Designing a nanobody against a plant calponin-homology domain

The target is a calponin-homology (CH) domain-containing protein from Pentapetalae, a group of flowering plants, and the sequence may represent just one domain of it. The binder is a nanobody with the binding loops CDR1, CDR2 and CDR3, numbered sequentially along its chain. Every structure and outcome described here is computed, not measured.

Target sequence: MATSIGIMDSAYFVGRNEILTWINNRLQLNLTRIEEAASGAVQCQMMDMTYPGVVPMHKVNFDAKTEYDMIQNYKVLQDVFNKLKIEKHIEVSRLVKGRPLDNLEFLQWLKRYCDSVNGGIMNENYNPVERRVKGGNRNVKGPKSSKSLQTNTMNYSGSGDSLSMN

Starting nanobody: QVQLVESGGGLVQAGASLRLSCAASGSMEGLTLVQMGWYRQAPGKQRELVAAIIVTVDVINYADSVKGRFTISRDRAKNMVYLQMNSLKPEDTAVYYCNFVFTRGPPAIGSWGQGTQVTVSS

Predicted complex (target, then binder):
Amino acid sequence: MATSIGIMDSAYFVGRNEILTWINNRLQLNLTRIEEAASGAVQCQMMDMTYPGVVPMHKVNFDAKTEYDMIQNYKVLQDVFNKLKIEKHIEVSRLVKGRPLDNLEFLQWLKRYCDSVNGGIMNENYNPVERRVKGGNRNVKGPKSSKSLQTNTMNYSGSGDSLSMN
Amino acid sequence: QVQLVESGGGLVQAGASLRLSCAASGSMEGLTLVQMGWYRQAPGKQRELVAAIIVTVDVINYADSVKGRFTISRDRAKNMVYLQMNSLKPEDTAVYYCNFVFTRGPPAIGSWGQGTQVTVSS
């Protein structure tokens, strides 16, 4: 087979914990579950780190908690894919449901894509926290799987928004 | 199948200029060029991005350490990328690699040159 982009390829044997480590280390976030990336904001910022400046980060909402807000993030991602000539279909309706397998599979594909662009080399000139703050997302420590967390954590306060005062 | 060859490196004194060139050869049929760039690797350090052109959206990025001193440019007709390096400093000493990123569909296909040495003496 000419391509290794299938989700069952050995290049995609990275499990849930390795994907979370990749996201947290590259974007300086604190995700503990894959479904916290269902909002699409992490995927947008991964593309911005891979191609600095390509994502209009002011349109990315790291606090997306409703399906509607998450879909807006995926619309940004789709536009970025179009601008970069990426012909990957994004299964938005499945991803925003927060199902771990669907989100893991997309993130595994995304990691392979980003690594193929930059050779796995971290861009030390990219400051992910600063990019989020300039985009209006104050010092986000980790996007949450917004639908379930919003319902069950409405008393949640004191998120990581205060780090913008570095 | 795509081969990249860097040229233009050498030994120069601090304050001098050099111009690096990178030529792509081989079969590019069916490939869409997305990005052209320069990376460098100093002894004992990891390879780092120096400058890149995202050709599909005409975005140019530079490492902070080279902003104002280095300029990336390209020749669309010849599939060449250049790095003009002015006001060179000893810390610019490194092997410089060019990198072209193509897509034929996912995933992207990154090609790397063999590198050209730049040595800046004080």

The site on the target combines helical residues, including K83, L84, W109, Y113 and S116, with loop residues, including Y51 to V54, K85 to K88, V117, I121 and N125. Each design is made from the current lead, initially the starting nanobody, and compared with it. Substitutions are always in the binder.

What does T32I in CDR1 do to the starting design?

Result: It is predicted to be neutral. Threonine only grazes the target's K85, whereas isoleucine rests against it. The extra nonpolar contact brings no clear benefit, and the starting design remains the current lead.

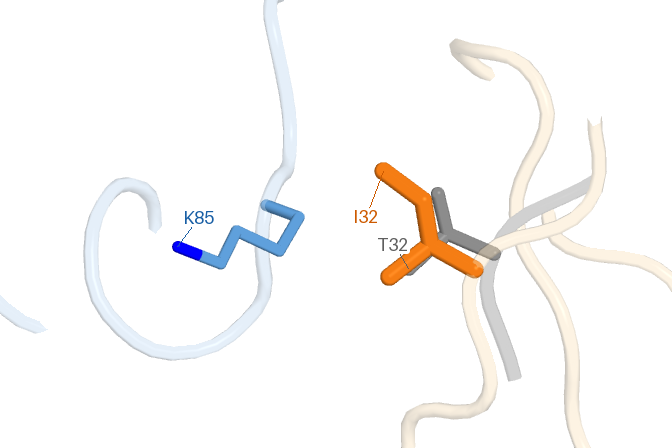
T32I beside target K85, with the old side chain gray, the new one orange and target residues blue. Here and below, any dashes link polar atoms that lie close in one sampled model; a bond that most other predictions lack is treated as absent in the text.

How does N61S in CDR2 affect the complex?

Result: Computed binding goes up, and this design becomes the current lead. Asparagine lies against the target's P52 and hydrogen-bonds to its backbone, while the shorter serine hardly reaches it. Elsewhere, binder A108 gains contact with target V117. Losing a hydrogen bond does not explain an improvement, though a smaller residue may let the surfaces settle together more easily.

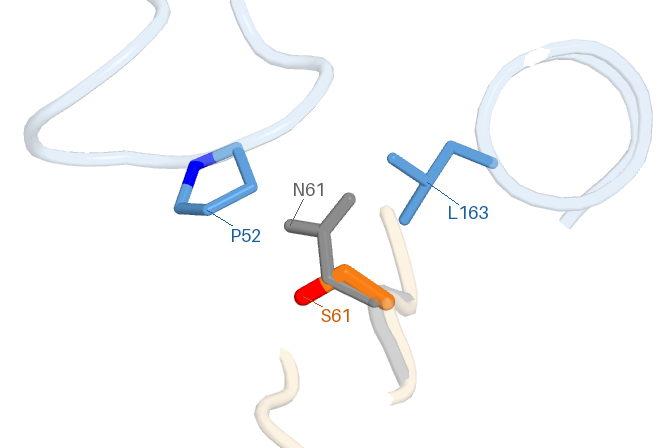
N61S near target P52 and L163, with the old binder laid onto the new pose.

With S61 in place, what follows from V57Y in CDR2?

Result: The modelled interaction is about as strong as before, so V57 stays. Both side chains lie against the target's K83, but with the larger tyrosine the nanobody shifts. Its framework picks up contacts with target E124 and N125, while binder V34 leaves target Y51 and binder P106 leaves target W109. These gains and losses may cancel.

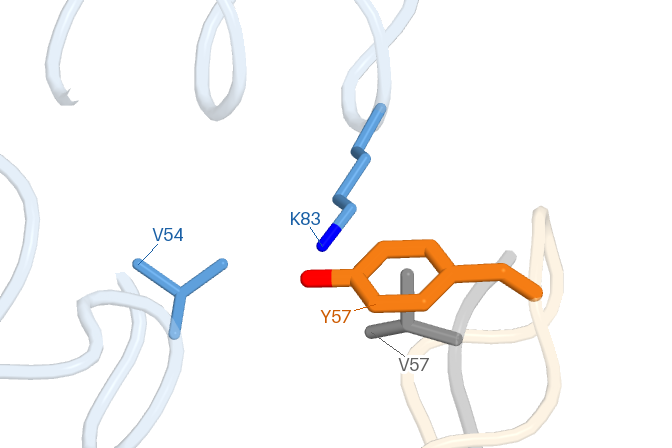
V57Y with target V54 and K83.

What is the effect of V59I, also in CDR2?

Result: It is predicted to stabilize the complex and joins N61S in the current lead. Valine and isoleucine both sit against the target's G53, and binder P106 loses its contact with target W109, so the contacts offer no clear explanation. Glycine leaves the backbone exposed, and one more carbon may cover it better.

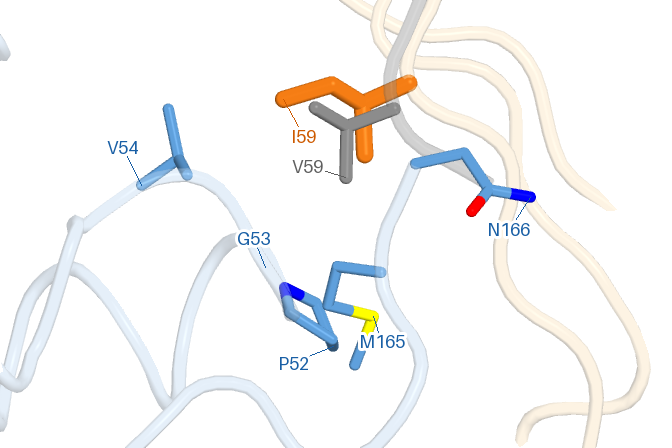
V59I with target P52, G53, V54, M165 and N166.

How does V101T in CDR3 fare?

Result: The modelled interaction gets weaker, and the current lead is kept. Threonine touches the target's V117 as valine does, but replaces a methyl group with a hydroxyl. Binder T103 and P106 gain contacts with target K85 and W109 respectively, while binder A108 loses its packing against target S116 and V117. In this version of the loop, a polar group beside V117 may be a poor trade.

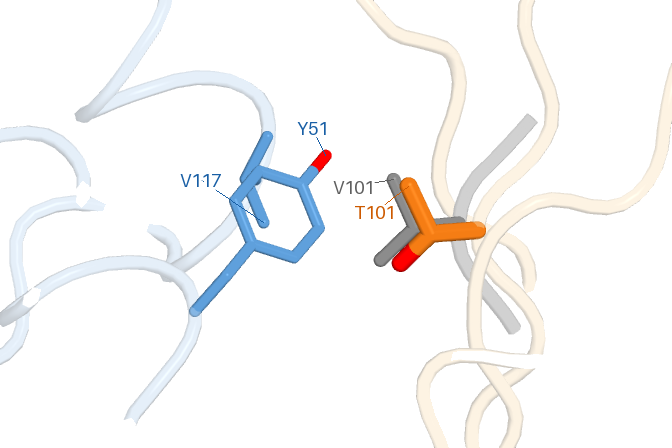
V101T with target Y51 and V117.

What happens when N99D, R104Q and G105A are combined in CDR3?

Result: Together they are predicted to be strongly deleterious and are dropped. In the current lead, N99 brushes the target's V117, G105 brushes its K85 to E87, and R104 has no stable partner. The new design cannot be placed reliably on the target. It makes the loop more negative and removes a flexible glycine, but no single substitution can be blamed.

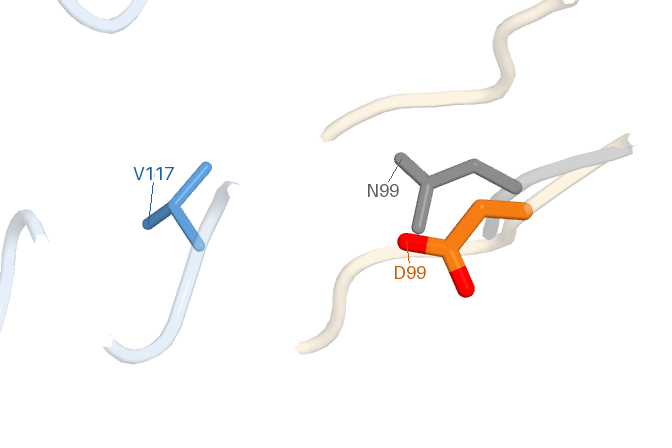
N99D near target V117, with the variant laid onto the earlier design's pose.

What about T103H, G105L and P107I in the same loop?

Result: Computed binding is essentially unchanged, as is the current lead. T103 only skims the target's L84 and K85, whereas histidine lies against I86 and Y113 and hydrogen-bonds to Y113 and the L84 backbone. L105 meets target E87, and I107 reaches target R112 where proline had no steady contact. Binder V34, however, loses target L84. Added contacts need not mean stronger predicted binding.

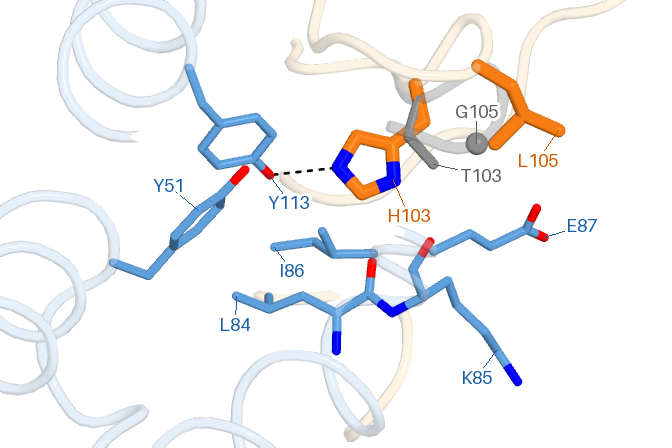
T103H and G105L with target Y51, L84, K85, I86, E87 and Y113.

Does I109L in CDR3 change anything?

Result: It is predicted to be neutral and is not carried forward. Both isomers make only glancing contact with the target's S116, so the branching of this side chain probably matters little.

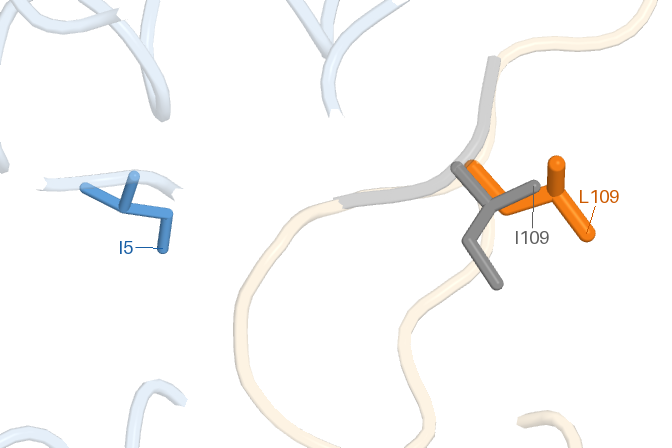
I109L with target I5.

How does the complex respond to V34F in CDR1, S61Y in CDR2 and G105F in CDR3?

Result: Computed binding falls sharply, and the set is discarded. Binder V34 normally nestles against the target's Y51 and L84, while S61 and G105 lightly touch its P52 and K85 to E87 respectively. With aromatic rings at all these positions, no dependable binding arrangement emerges. Crowding is plausible, although its source is not isolated.

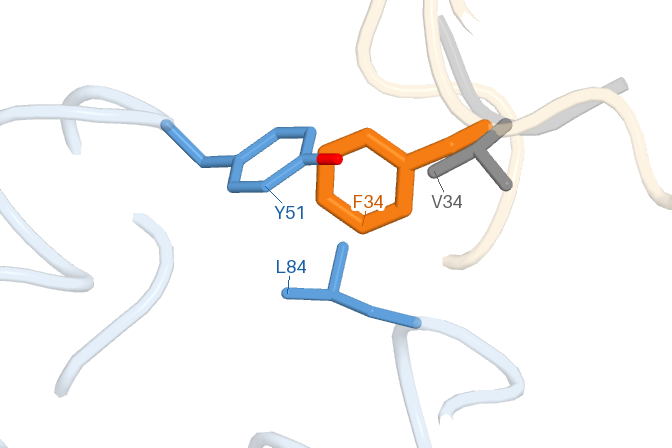
V34F near target Y51 and L84, with the variant laid onto the earlier design's pose.

What comes of T56V in CDR2 together with N99R and V101S in CDR3?

Result: The combination is predicted to destabilize the complex greatly and is not kept. Lacking threonine's hydroxyl, V56 gives up the hydrogen bond to the target's K83 backbone and touches L84 instead of K85. R99 hydrogen-bonds to the backbone of target S116 and V117, and S101 to that of V117. The nanobody shifts, however, separating its V34 from target Y51 and L84 and its I54 from target V54. The new polar bonds apparently cannot make up for what is lost.

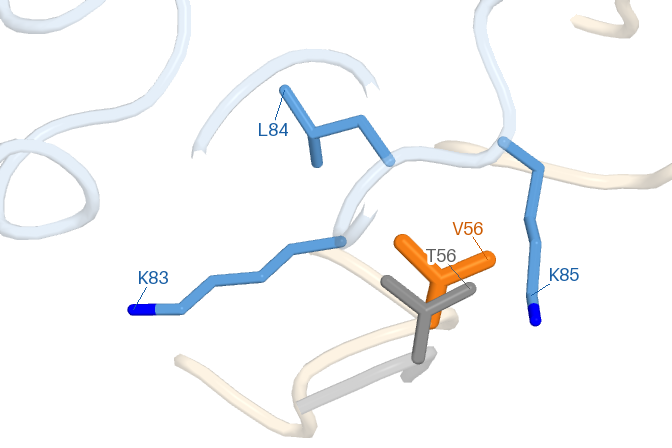
T56V with target K83, L84 and K85.

What does S61T in CDR2 do?

Result: The modelled interaction holds about level, and serine stays. Threonine restores the packing and backbone hydrogen bond with the target's P52 that asparagine had. Meanwhile, binder Y39 loses target I121 and binder A108 loses packing against target S116. A small hydroxyl-bearing residue seems acceptable here, with or without that bond.

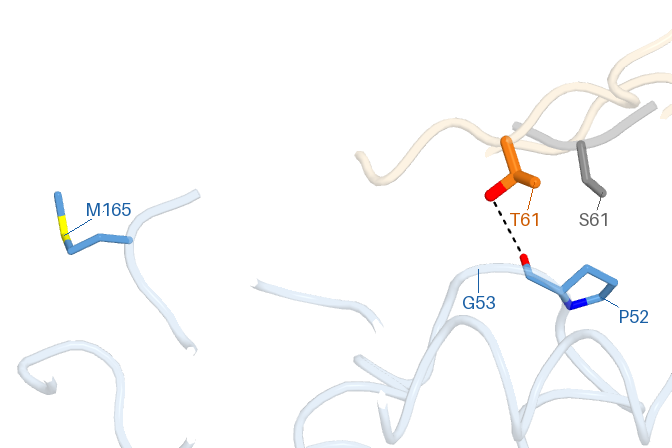
S61T with target P52, G53 and M165.

How does T32R in CDR1 compare with the current lead?

Result: It is predicted to be neutral and is set aside. Arginine makes fuller contact with the target's K85 than threonine does, despite sharing lysine's positive charge. Since isoleucine was also neutral, this position appears tolerant of quite different chemistry.

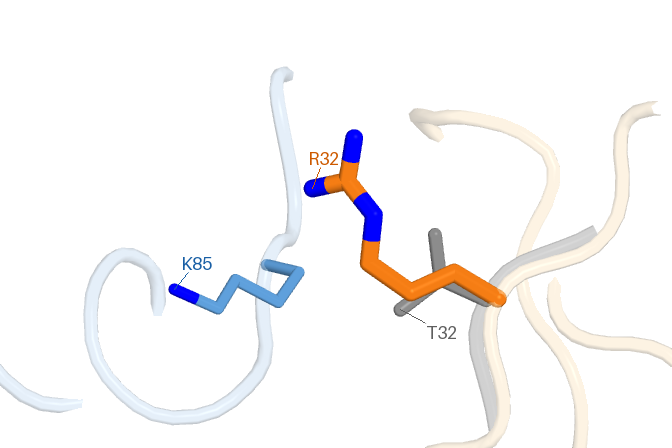
T32R with target K85.

What is the outcome of I59Y in CDR2?

Result: The modelled interaction gets much weaker, so isoleucine stays. Tyrosine still lies against the target's G53, and binder L49 gains contact with target P52. But framework residues Y39 and W112 both lose the target's I121. The bulky ring may tilt the nanobody away from that hydrophobic contact.

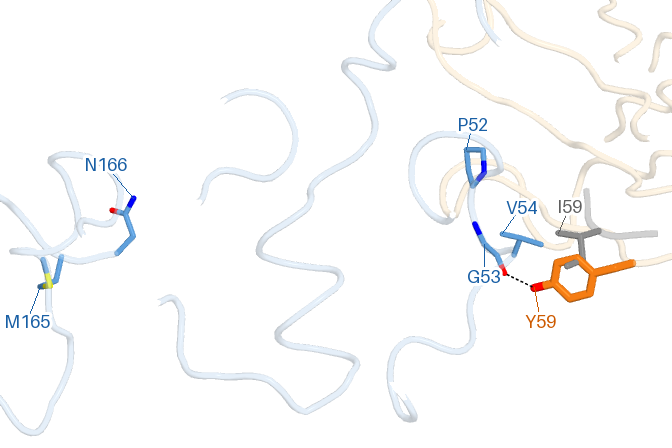
I59Y with target P52, G53, V54, M165 and N166.

What happens with S61L in CDR2?

Result: It is predicted to be highly deleterious, and the current lead stands. Serine's light touch on the target's P52 gives way to a complex with no reliable arrangement. Asparagine is similar in size to leucine and does yield a modelled interface, so the loss of polarity may matter as well as bulk.

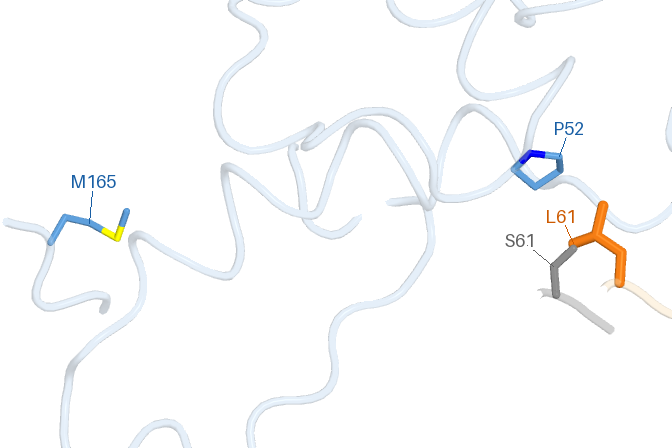
S61L with target P52 and M165.

How does G105V in CDR3 turn out?

Result: Computed binding hardly moves, and glycine is retained. Valine rests on the target's E87, which glycine only brushes, and binder L49 and T103 gain contacts with target P52 and K85 respectively. In exchange, binder V34 loses target L84, and binder A108 loses packing against target S116 and V117. The position evidently has room for a side chain, without a net gain.

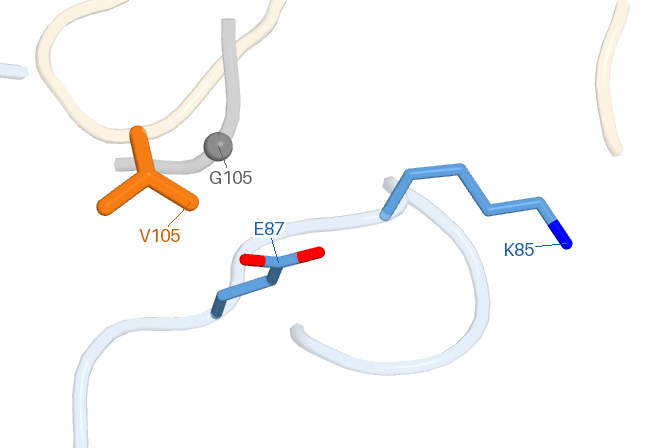
G105V with target K85 and E87.

What is the effect of A108P in CDR3?

Result: It is predicted neither to stabilize nor to destabilize the complex, so alanine stays. Proline keeps alanine's contacts with the target's Y113, S116 and V117. The backbone hydrogen bond to S116 disappears, consistent with proline having no amide hydrogen, which suggests that this bond is dispensable.

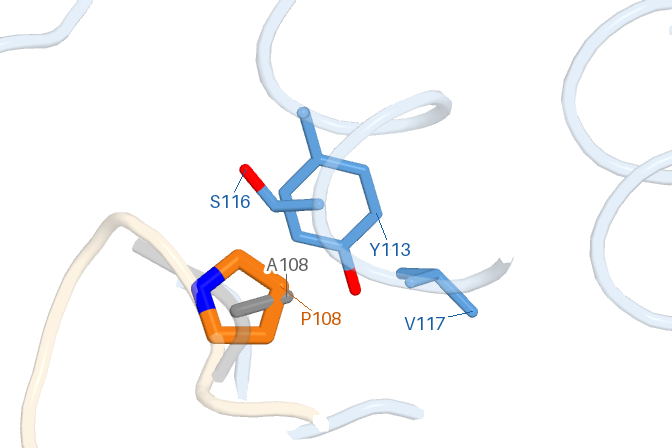
A108P with target Y113, S116 and V117.

What do I59H and S61V in CDR2 do alongside V101A in CDR3?

Result: Computed binding goes down steeply, and none is kept. The original residues touch the target's G53, P52 and V117 respectively, but the new design has no trustworthy placement. A ring at 59 and a nonpolar residue at 61 echo I59Y and S61L, and alanine offers V117 less surface. Any of these could contribute.

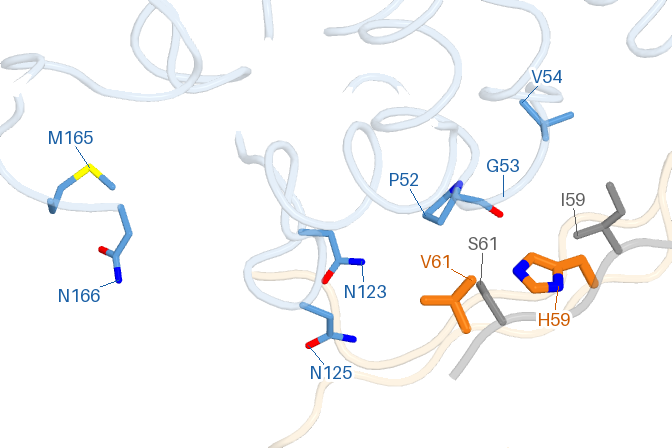
I59H and S61V with target P52, G53, V54, N123, N125, M165 and N166.

How do V101T, T103V and P107R behave together in CDR3?

Result: The set is predicted to be strongly beneficial and becomes the current lead. T101 keeps the contact with the target's V117. V103 trades threonine's faint contact with target L84 and K85 for hydrophobic packing against I86. R107 just reaches target Y113, where proline had no steady partner. The backbones of binder G105 and target E87 now hydrogen-bond, as does the backbone of binder D64 with target N125. Binder T32 settles against target K85, while binder A108 loses its hydrogen bond to target S116.

Because V101T alone is predicted to be deleterious, the gain probably depends on T103V, P107R or their interplay with it. Valine suits a nonpolar neighbor, and removing proline may let the loop reshape, but neither is tested alone.

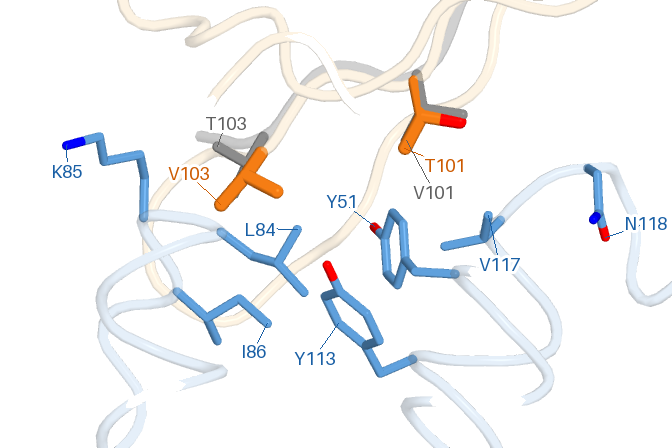
T103V and V101T with target Y51, L84, K85, I86, Y113, V117 and N118.

This last design is the best overall. It carries V59I, N61S, V101T, T103V and P107R, its interface is modelled with confidence, and its predicted binding is far stronger than that of the start.

Final nanobody: QVQLVESGGGLVQAGASLRLSCAASGSMEGLTLVQMGWYRQAPGKQRELVAAIIVTVDIISYADSVKGRFTISRDRAKNMVYLQMNSLKPEDTAVYYCNFTFVRGPRAIGSWGQGTQVTVSS

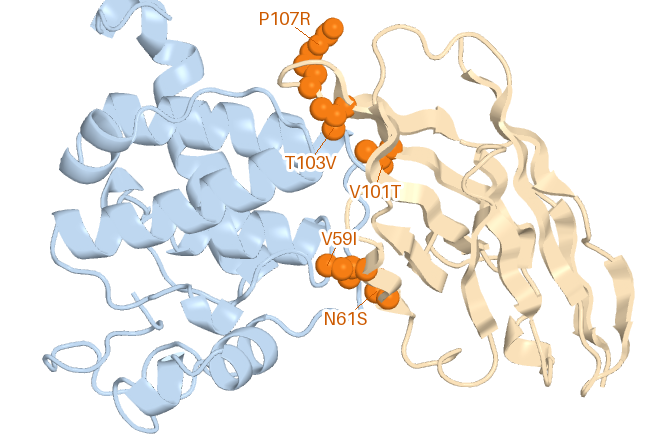
The whole final complex, with the target pale blue, the binder pale orange and side chains that differ from the start as orange spheres.

The predictions favor a binder that covers this target's nonpolar patches and hydrogen-bonds to its exposed backbone. Binder V34, Q35 and I54 gather around target Y51, T56 bonds to the target's K83 backbone, and framework Y39, R47 and W112 cover target I121. In CDR2, they favor isoleucine at 59 against target G53 and a small polar serine or threonine at 61 beside target P52. In CDR3, they favor T101, V103 and R107 as a set, with G105 pairing with the target's E87 backbone and a compact residue at 108 against target Y113, S116 and V117. Binder positions 32, 57 and 109 tolerate the substitutions tried, without gain. The predictions argue against tyrosine at 59, leucine at 61, V101T on its own, and combinations that add several aromatic rings or pull the binder away from the target's Y51 and L84.